The target, a MarR-type helix-turn-helix protein from Actinomycetes: MPEFEPLDPHAQLGYLLVVCAERMSRDWHAALRSAGINPRQFSMLAVIARDPGISQAELARQVLITAQSVSESLARLVAAGLVDRSEATPGKAARLLLTAAGRNALESAYPVVTAFNDDRFAVLTTRERETLTRALRKLMDA

The starting binder, a 68-residue minibinder: SEDEHYERGYRLSEEAKELLDKIARGEATEEEKRRFDEITDELIREYPENPLASYLKMLAEIALARQQ

Backbone model:
Amino acid sequence: MPEFEPLDPHAQLGYLLVVCAERMSRDWHAALRSAGINPRQFSMLAVIARDPGISQAELARQVLITAQSVSESLARLVAAGLVDRSEATPGKAARLLLTAAGRNALESAYPVVTAFNDDRFAVLTTRERETLTRALRKLMDA
Amino acid sequence: SEDEHYERGYRLSEEAKELLDKIARGEATEEEKRRFDEITDELIREYPENPLASYLKMLAEIALARQQ
């Protein structure tokens, strides 16, 4: 018998993980349309709400996208009146805050996001969710 | 539009996965391998936050190496 078997992509855990993530991204985009924002905008607003005054550089690190992509998306949020950017001064980076409209947009999205998360994993039993969570945390810490 | 952009990415991703299955089975034509490269290159260039295409390329390279 050969020392190896042909590759089966559907048996590869990495393939399954990336495909599941891509499907979740598609479904997330669709779900958030009812709240009028996309998933990137949601993530940026949520981080700013959690850390008022955060710098653009730190925001980019927390949302795990390129500095160019953050700059473009942030400019749209500022132009839409959802985020305020303070003037940068020597020794101080510009600070980011949600406007009242930005907080309202985030609050409108929260029930949609909560329902999405609850519904997406409902096909898994409690035991399956616990096992998956444990496994994923081990991979993240590796 | 933004919706059309995401829909194109999802459509290309589905085609790339189908082509990967053929490549993995040793059943892809040279034209299908070339199409796979074109699609995955476009996905990496136009959808850089989505790790799918890079991973598909890696699996295709492994599969082709095993078939030599």
């Amino acid at each position: 018998m050969p020392e190896f078997e042909p590759l089966d992509p559907h048996a590869q855990l990495g393939y399954l993980l990336v495909v599941c993530a891509e499907r979740m991204s598609r479904d997330w985009h669709a779900a958030l349309r009812s709240a009028g924002i996309n998933p990137r905008q949601f993530s940026m607003l949520a981080v700013i709400a959690r850390d008022p005054g955060i710098s653009q550089a730190e925001l980019a690190r927390q949302v795990l996208i390129t500095a160019q992509s953050v700059s473009e998306s942030l400019a749209r949020l500022v132009a839409a009146g959802l985020v305020d950017r303070s003037e940068a001064t020597p020794g101080k980076a510009a600070r980011l805050l949600l406007t009242a409209a930005g907080r309202n947009a985030l609050e409108s999205a929260y029930p949609v996001v909560t329902a999405f998360n609850d519904d997406r994993f409902a096909v898994l039993t409690t035991r399956e969710r616990e096992t998956l969570t444990r496994a994923l945390r081990k991979l993240m810490d590796a | 539009s933004e919706d059309e952009h995401y829909e194109r990415g999802y459509r290309l991703s589905e085609e790339a996965k189908e082509l990967l299955d053929k490549i993995a089975r040793g059943e892809a034509t040279e034209e299908e391998k070339r199409r796979f490269d074109e699609i995955t290159d476009e996905l990496i260039r136009e959808y850089p936050e989505n790790p799918l295409a890079s991973y598909l390329k890696m699996l295709a390279e492994i599969a082709l190496a095993r078939q030599q």

The site ran from the target's N-terminal loop, with F4 and L7, along a helical surface that was hydrophobic at P9, Y15, V18 and V19 and polar at E22, R26 and H29. The binder covered it with its first and third helices, while a binder loop approached target R40. All structures, and all gains or losses in binding, were computed rather than measured.

I'd call the first candidate, S13->M, L20->R and L59->R, a heavy loser in predicted binding, and it had no reliable pose. Binder S13 had only grazed target E22, but L20 had rested on target P9 and Y15, and L59 on L7 and Y15. Two charged side chains were probably hard to accommodate on that hydrophobic patch.

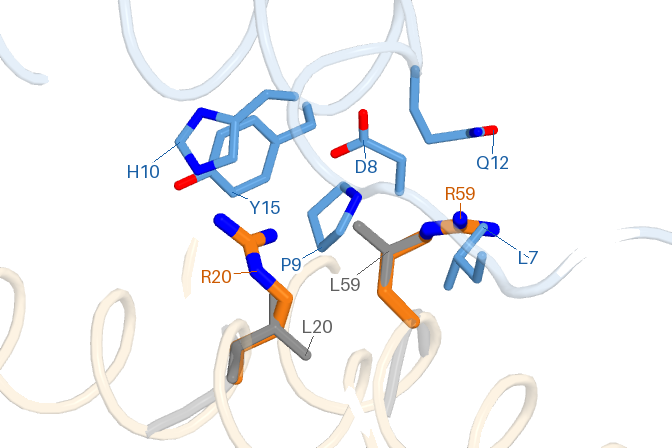
L59->R and L20->R overlaid on the earlier pose near target L7, P9 and Y15, with old side chains gray, new ones orange and target residues blue. Dashes in these pictures mark polar contacts in a single prediction; the text counts only contacts that most of the models share.

With D3->K, L56->R and A63->G, the binder's predicted engagement was severely impaired, again without a dependable pose. Binder D3 had paired with target R33, L56 had touched Y15, and A63 had touched L7. Charge reversal, a buried arginine or a helix-loosening glycine could each have been responsible.

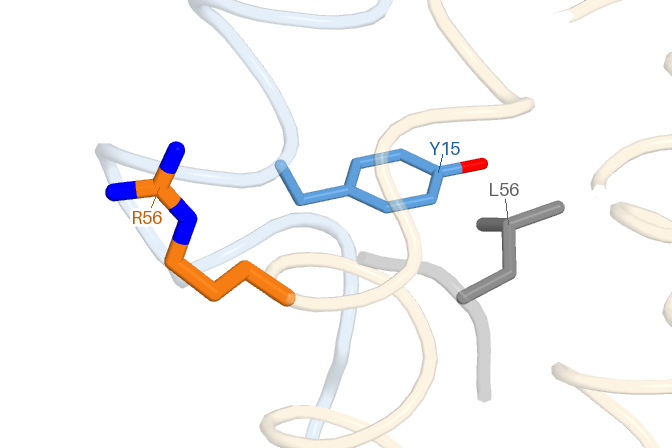
L56->R overlaid on the earlier pose beside target Y15.

As for G9->K, Y10->F and K17->I, the binder ended up with better predicted binding. Its K9 made a salt bridge to target E22, where glycine had offered no steady contact. F10 gave up the tyrosine's hydrogen bond to the target R26 backbone but extended its packing from E22 and R26 to S25 and H29. I17 met target V19 as lysine had, with a more fitting hydrophobic surface, and binder E14 gained a salt bridge to target R23. The three were carried forward together as the best design so far.

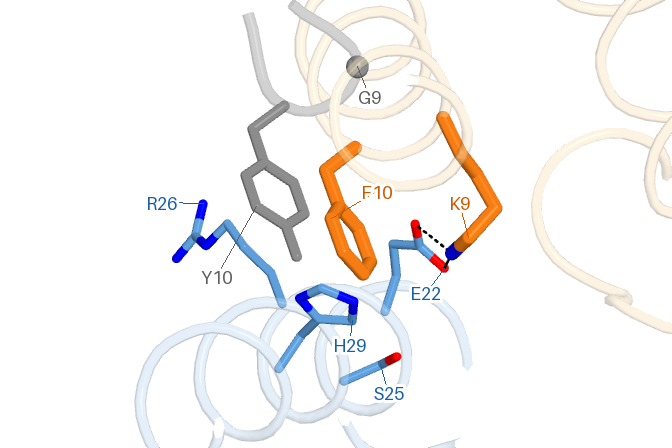
Y10->F and G9->K beside target E22, S25, R26 and H29.

The set F10->K, S13->G and L56->A was a predicted loser by a wide margin, with no trustworthy pose. It removed the binder's broadly packed ring, the serine that now hydrogen-bonded to target E22, and much of the side chain covering target Y15. Any of these losses might have mattered.

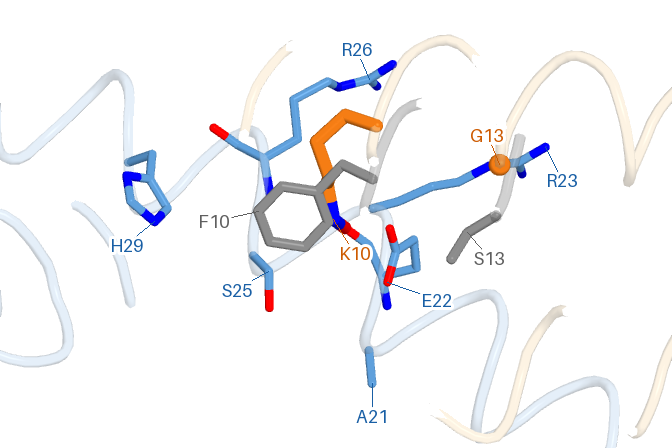
F10->K and S13->G near target E22, S25, R26 and H29.

When the binder took on A63->V alone, its modelled engagement was impaired. Valine still touched target L7, but binder P51 lost its contact with target V18. The branched side chain may have shifted the third helix, which suggested little spare room here.

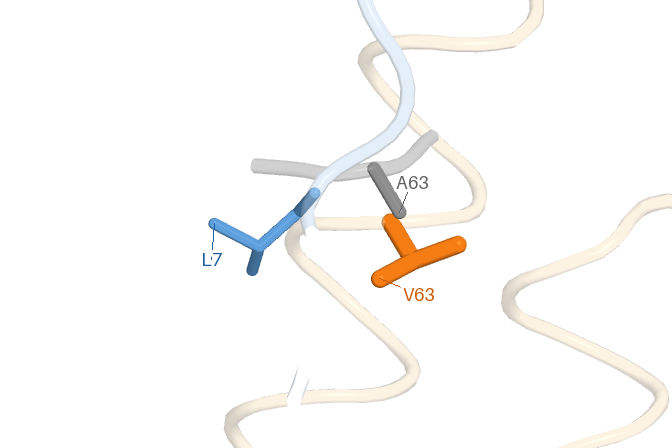
A63->V beside target L7.

With I17->L, L20->F and Q67->N, the binder was expected to bind worse. Its L17 reached target Y15 as well as V19, and F20 kept the leucine's partners, but N67 no longer reached target F4. Binder P51, L52 and L59 also lost packing, so the reshaped first helix may have held the third away from the target.

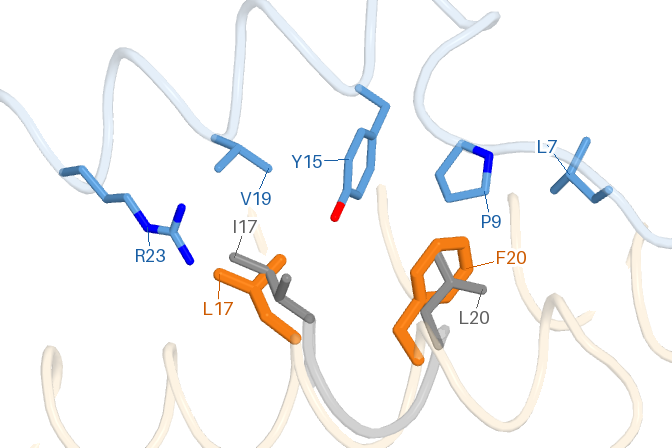
I17->L and L20->F near target P9, Y15 and V19.

I'd rate D3->N, I17->L and P51->Y a loser in modelled binding. Binder D3 had been only a marginal contact in this pose, and L17 again added target Y15. However, Y51 merely brushed target V18, where proline had packed, and binder N50 lost its hydrogen bond to target E22. A salt bridge from binder E49 to target R40 apparently did not compensate.

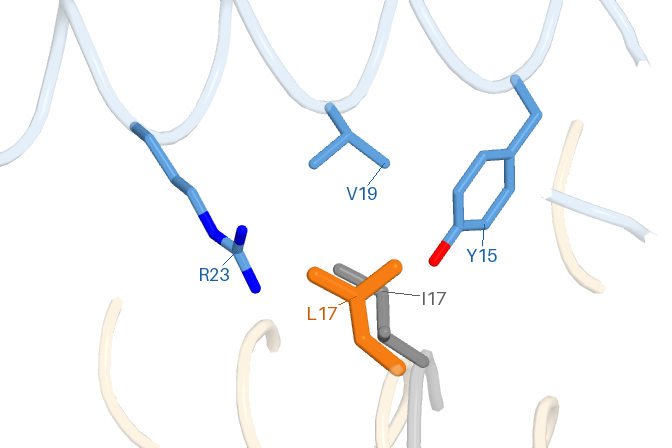
I17->L near target Y15, V19 and R23.

Given F10->D, I17->L and I62->Y, the binder's predicted engagement was weakened, and its pose was uncertain. Aspartate replaced a large ring with a negative charge near target E22, a plausible mismatch. Binder I62 had packed against target L7, where tyrosine may have fitted less well.

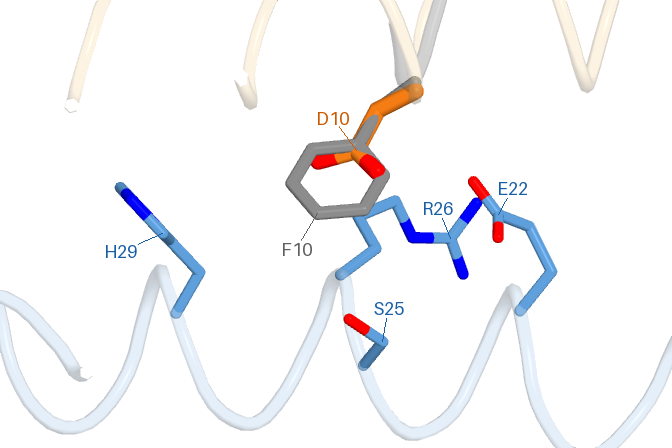
F10->D overlaid on the earlier pose near target E22, S25, R26 and H29.

As for F10->H, R66->V and Q67->K, predicted binding came out worse. Histidine hydrogen-bonded to target E22 but packed only on S25 and R26. Neither V66 nor K67 made steady contact, so the binder's tip released target F4, L7 and the E5 backbone. That lost hold probably contributed.

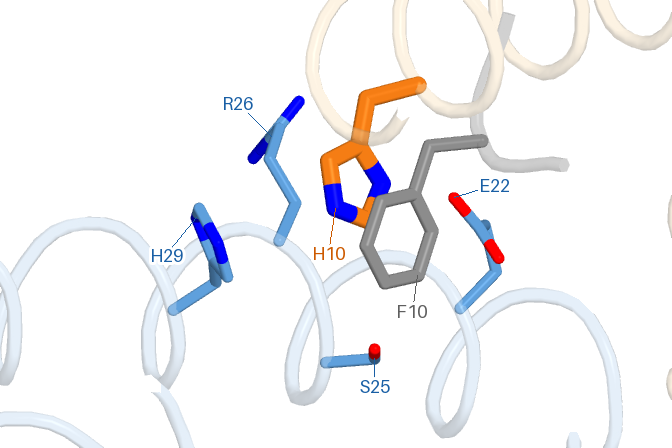
F10->H beside target E22, S25, R26 and H29.

I'd call Y6->F, K9->I and S13->D neutral for predicted binding. Binder F6 still lay against target H29, suggesting that the hydroxyl was dispensable. I9 gave up the salt bridge to target E22, and D13 put a like charge beside it. The pairing of binder E49 with target R40 may have offset these costs, but the contacts did not fully explain the tie. The best design so far was unchanged.

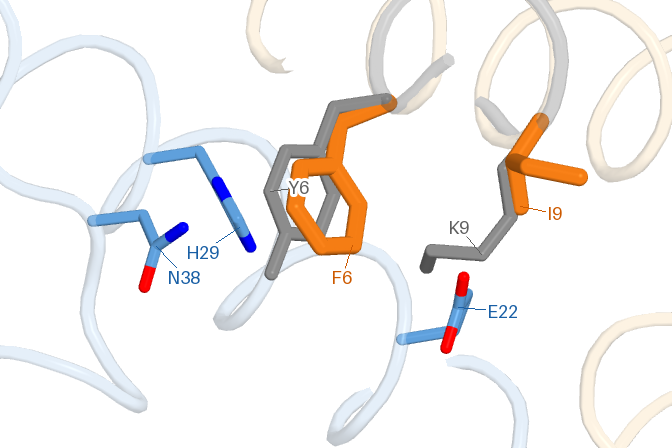
Y6->F and K9->I near target E22, H29 and N38, with the old binder overlaid on the new pose.

Once the binder took on S13->H, I17->L and Q67->T, its computed engagement was badly impaired, and no convincing pose emerged. The replaced residues had contacted target E22, V19 and F4, respectively. Histidine may have been too bulky at position 13, although I17->L had also appeared only in losing combinations.

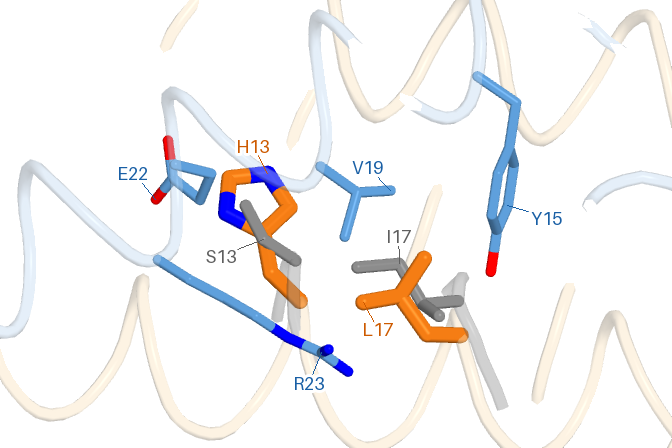
I17->L and S13->H near target Y15, V19 and E22.

As for E2->Y, the binder was predicted to bind better. Its glutamate had by then formed a salt bridge with target R40 and a hydrogen bond with S73. Tyrosine instead hydrogen-bonded to target H29 and lay across H29, N38, P39 and R40. Broader packing seemed to outweigh the lost charge pair, and this became the best design so far.

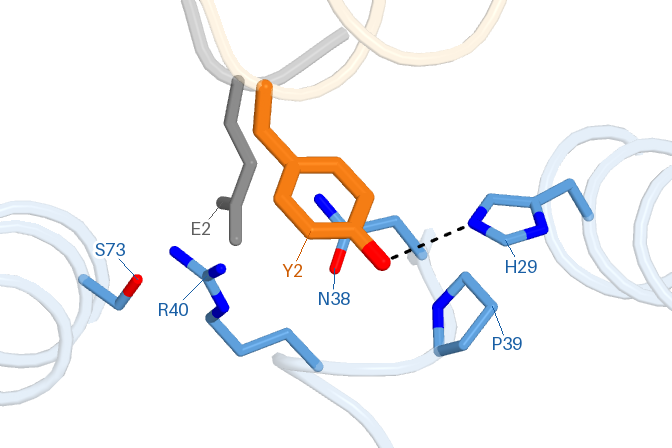
E2->Y among target H29, N38, P39, R40 and S73.

I'd count A24->S, E49->D and M58->K a predicted winner. Binder S24 touched target P9 as alanine had, and positions 49 and 58 made no steady contact before or after. The salt bridge to target R33 passed from binder D3 to E7. These contacts did not explain the gain, but all three replacements were kept.

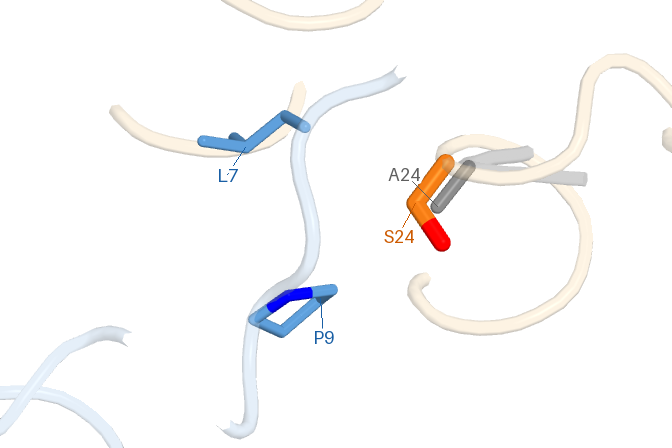
A24->S near target L7 and P9.

With Y2->Q, H5->F and L56->I, the binder's modelled engagement was enhanced. Glutamine traded the tyrosine's contacts for packing on target R76, F5 made no steady contact, and I56 stayed on target Y15. Meanwhile, binder D49 gained a salt bridge to target R40 and hydrogen bonds to S69 and the T66 backbone. Removing tyrosine from R40 may have admitted the loop, though no replacement was tested separately. This became the best design so far.

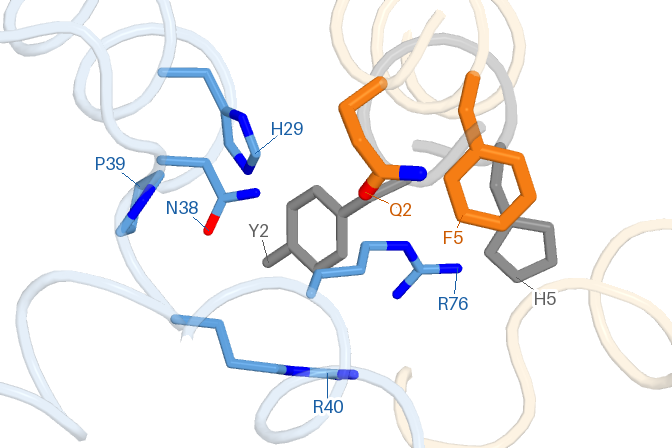
Y2->Q and H5->F near target H29, N38, R40 and R76.

As for Y6->D, N50->E and Y55->F, the binder ended up with poorer expected binding. Its D6 touched and hydrogen-bonded to target H29, and F55 kept the packing on target G14, Y15 and V18. E50, however, turned a hydrogen bond with target E22 into a meeting of like charges, a plausible cost. Binder Q2 also left target R76.

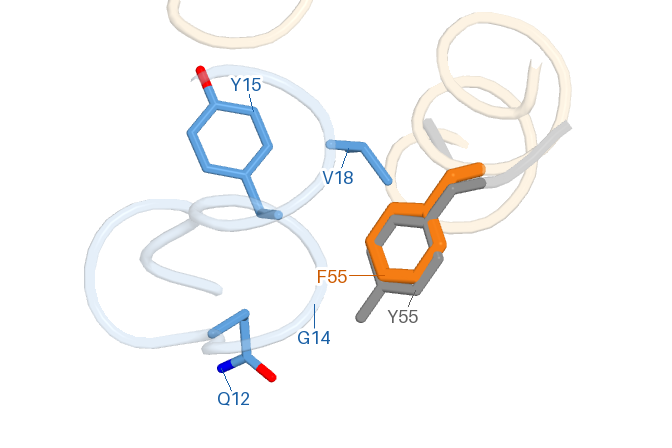
Y55->F beside target G14, Y15 and V18.

I'd call S24->L a loser for predicted binding. Leucine added target L7 to the serine's contact with P9, but binder L20 lost P9 and binder A63 lost L7. The larger side chain seemed to gain its contact by displacing its neighbors.

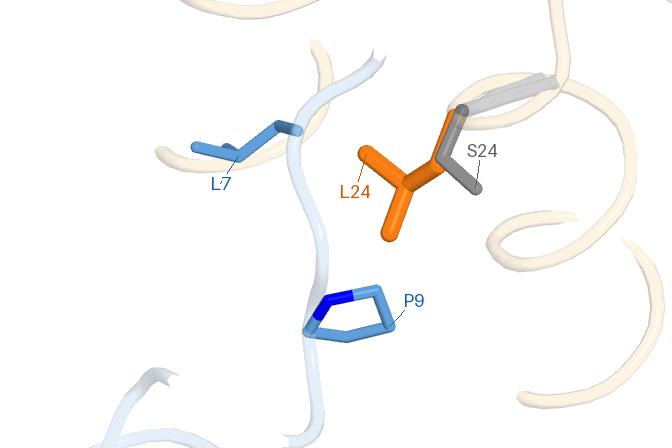
S24->L beside target L7 and P9.

When the binder took on F10->D, S13->A and D49->N, its predicted engagement was sharply impaired. Its D10 packed only on target R26 and set a negative charge near E22, while A13 could not hydrogen-bond to E22. N49 lost the aspartate's whole network around target R40, and binder Q2 left target R76. The damage was probably shared.

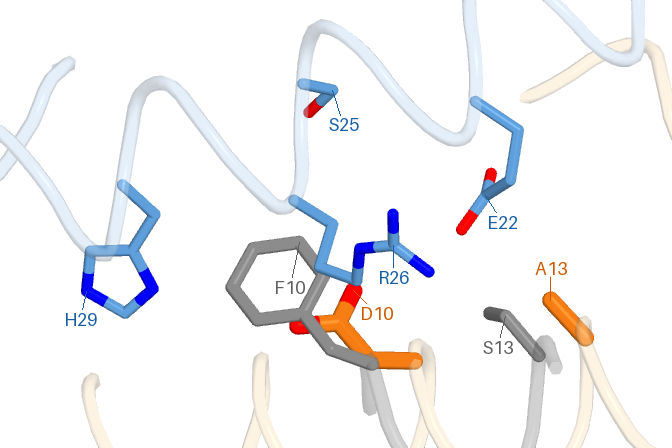
F10->D and S13->A near target E22, S25, R26 and H29.

The best design overall was the candidate that introduced Y2->Q, H5->F and L56->I. It had a confidently modelled interface and far better predicted binding than the start.

Its sequence: SQDEFYERKFRLSEEAIELLDKISRGEATEEEKRRFDEITDELIREYPDNPLASYIKKLAEIALARQQ

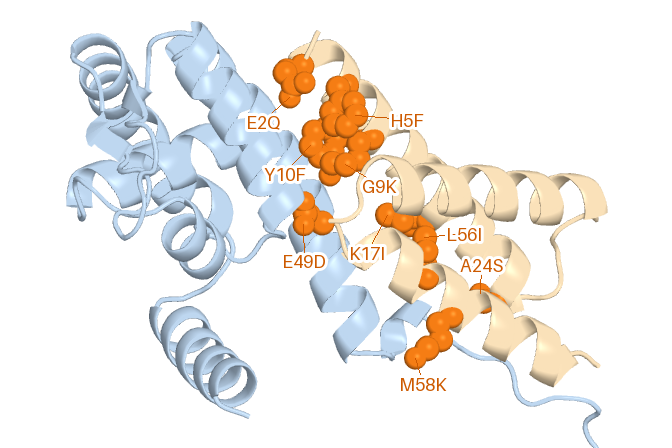
The final complex, with the target pale blue, the binder pale orange and side chains that differ from the start as orange spheres.

The predictions favored a close hydrophobic fit over target L7, P9, Y15, V18 and V19, supplied by binder I17, L20, L52, Y55, I56, L59 and I62. Small residues suited binder positions 24 and 63, while R66 and Q67 held the target's N-terminal loop. On the polar side, they favored aromatic rings at binder positions 6 and 10, with K9, S13 and N50 around target E22, E14 facing target R23 and R26, and D49 facing target R40.

The clearest thing to avoid was extra bulk at binder positions 24 and 63, each tested alone. Evidence from combined replacements also argued against arginine on the hydrophobic patch, a charged residue at position 10, an acid at position 50, and loss of the aspartate's contacts at position 49.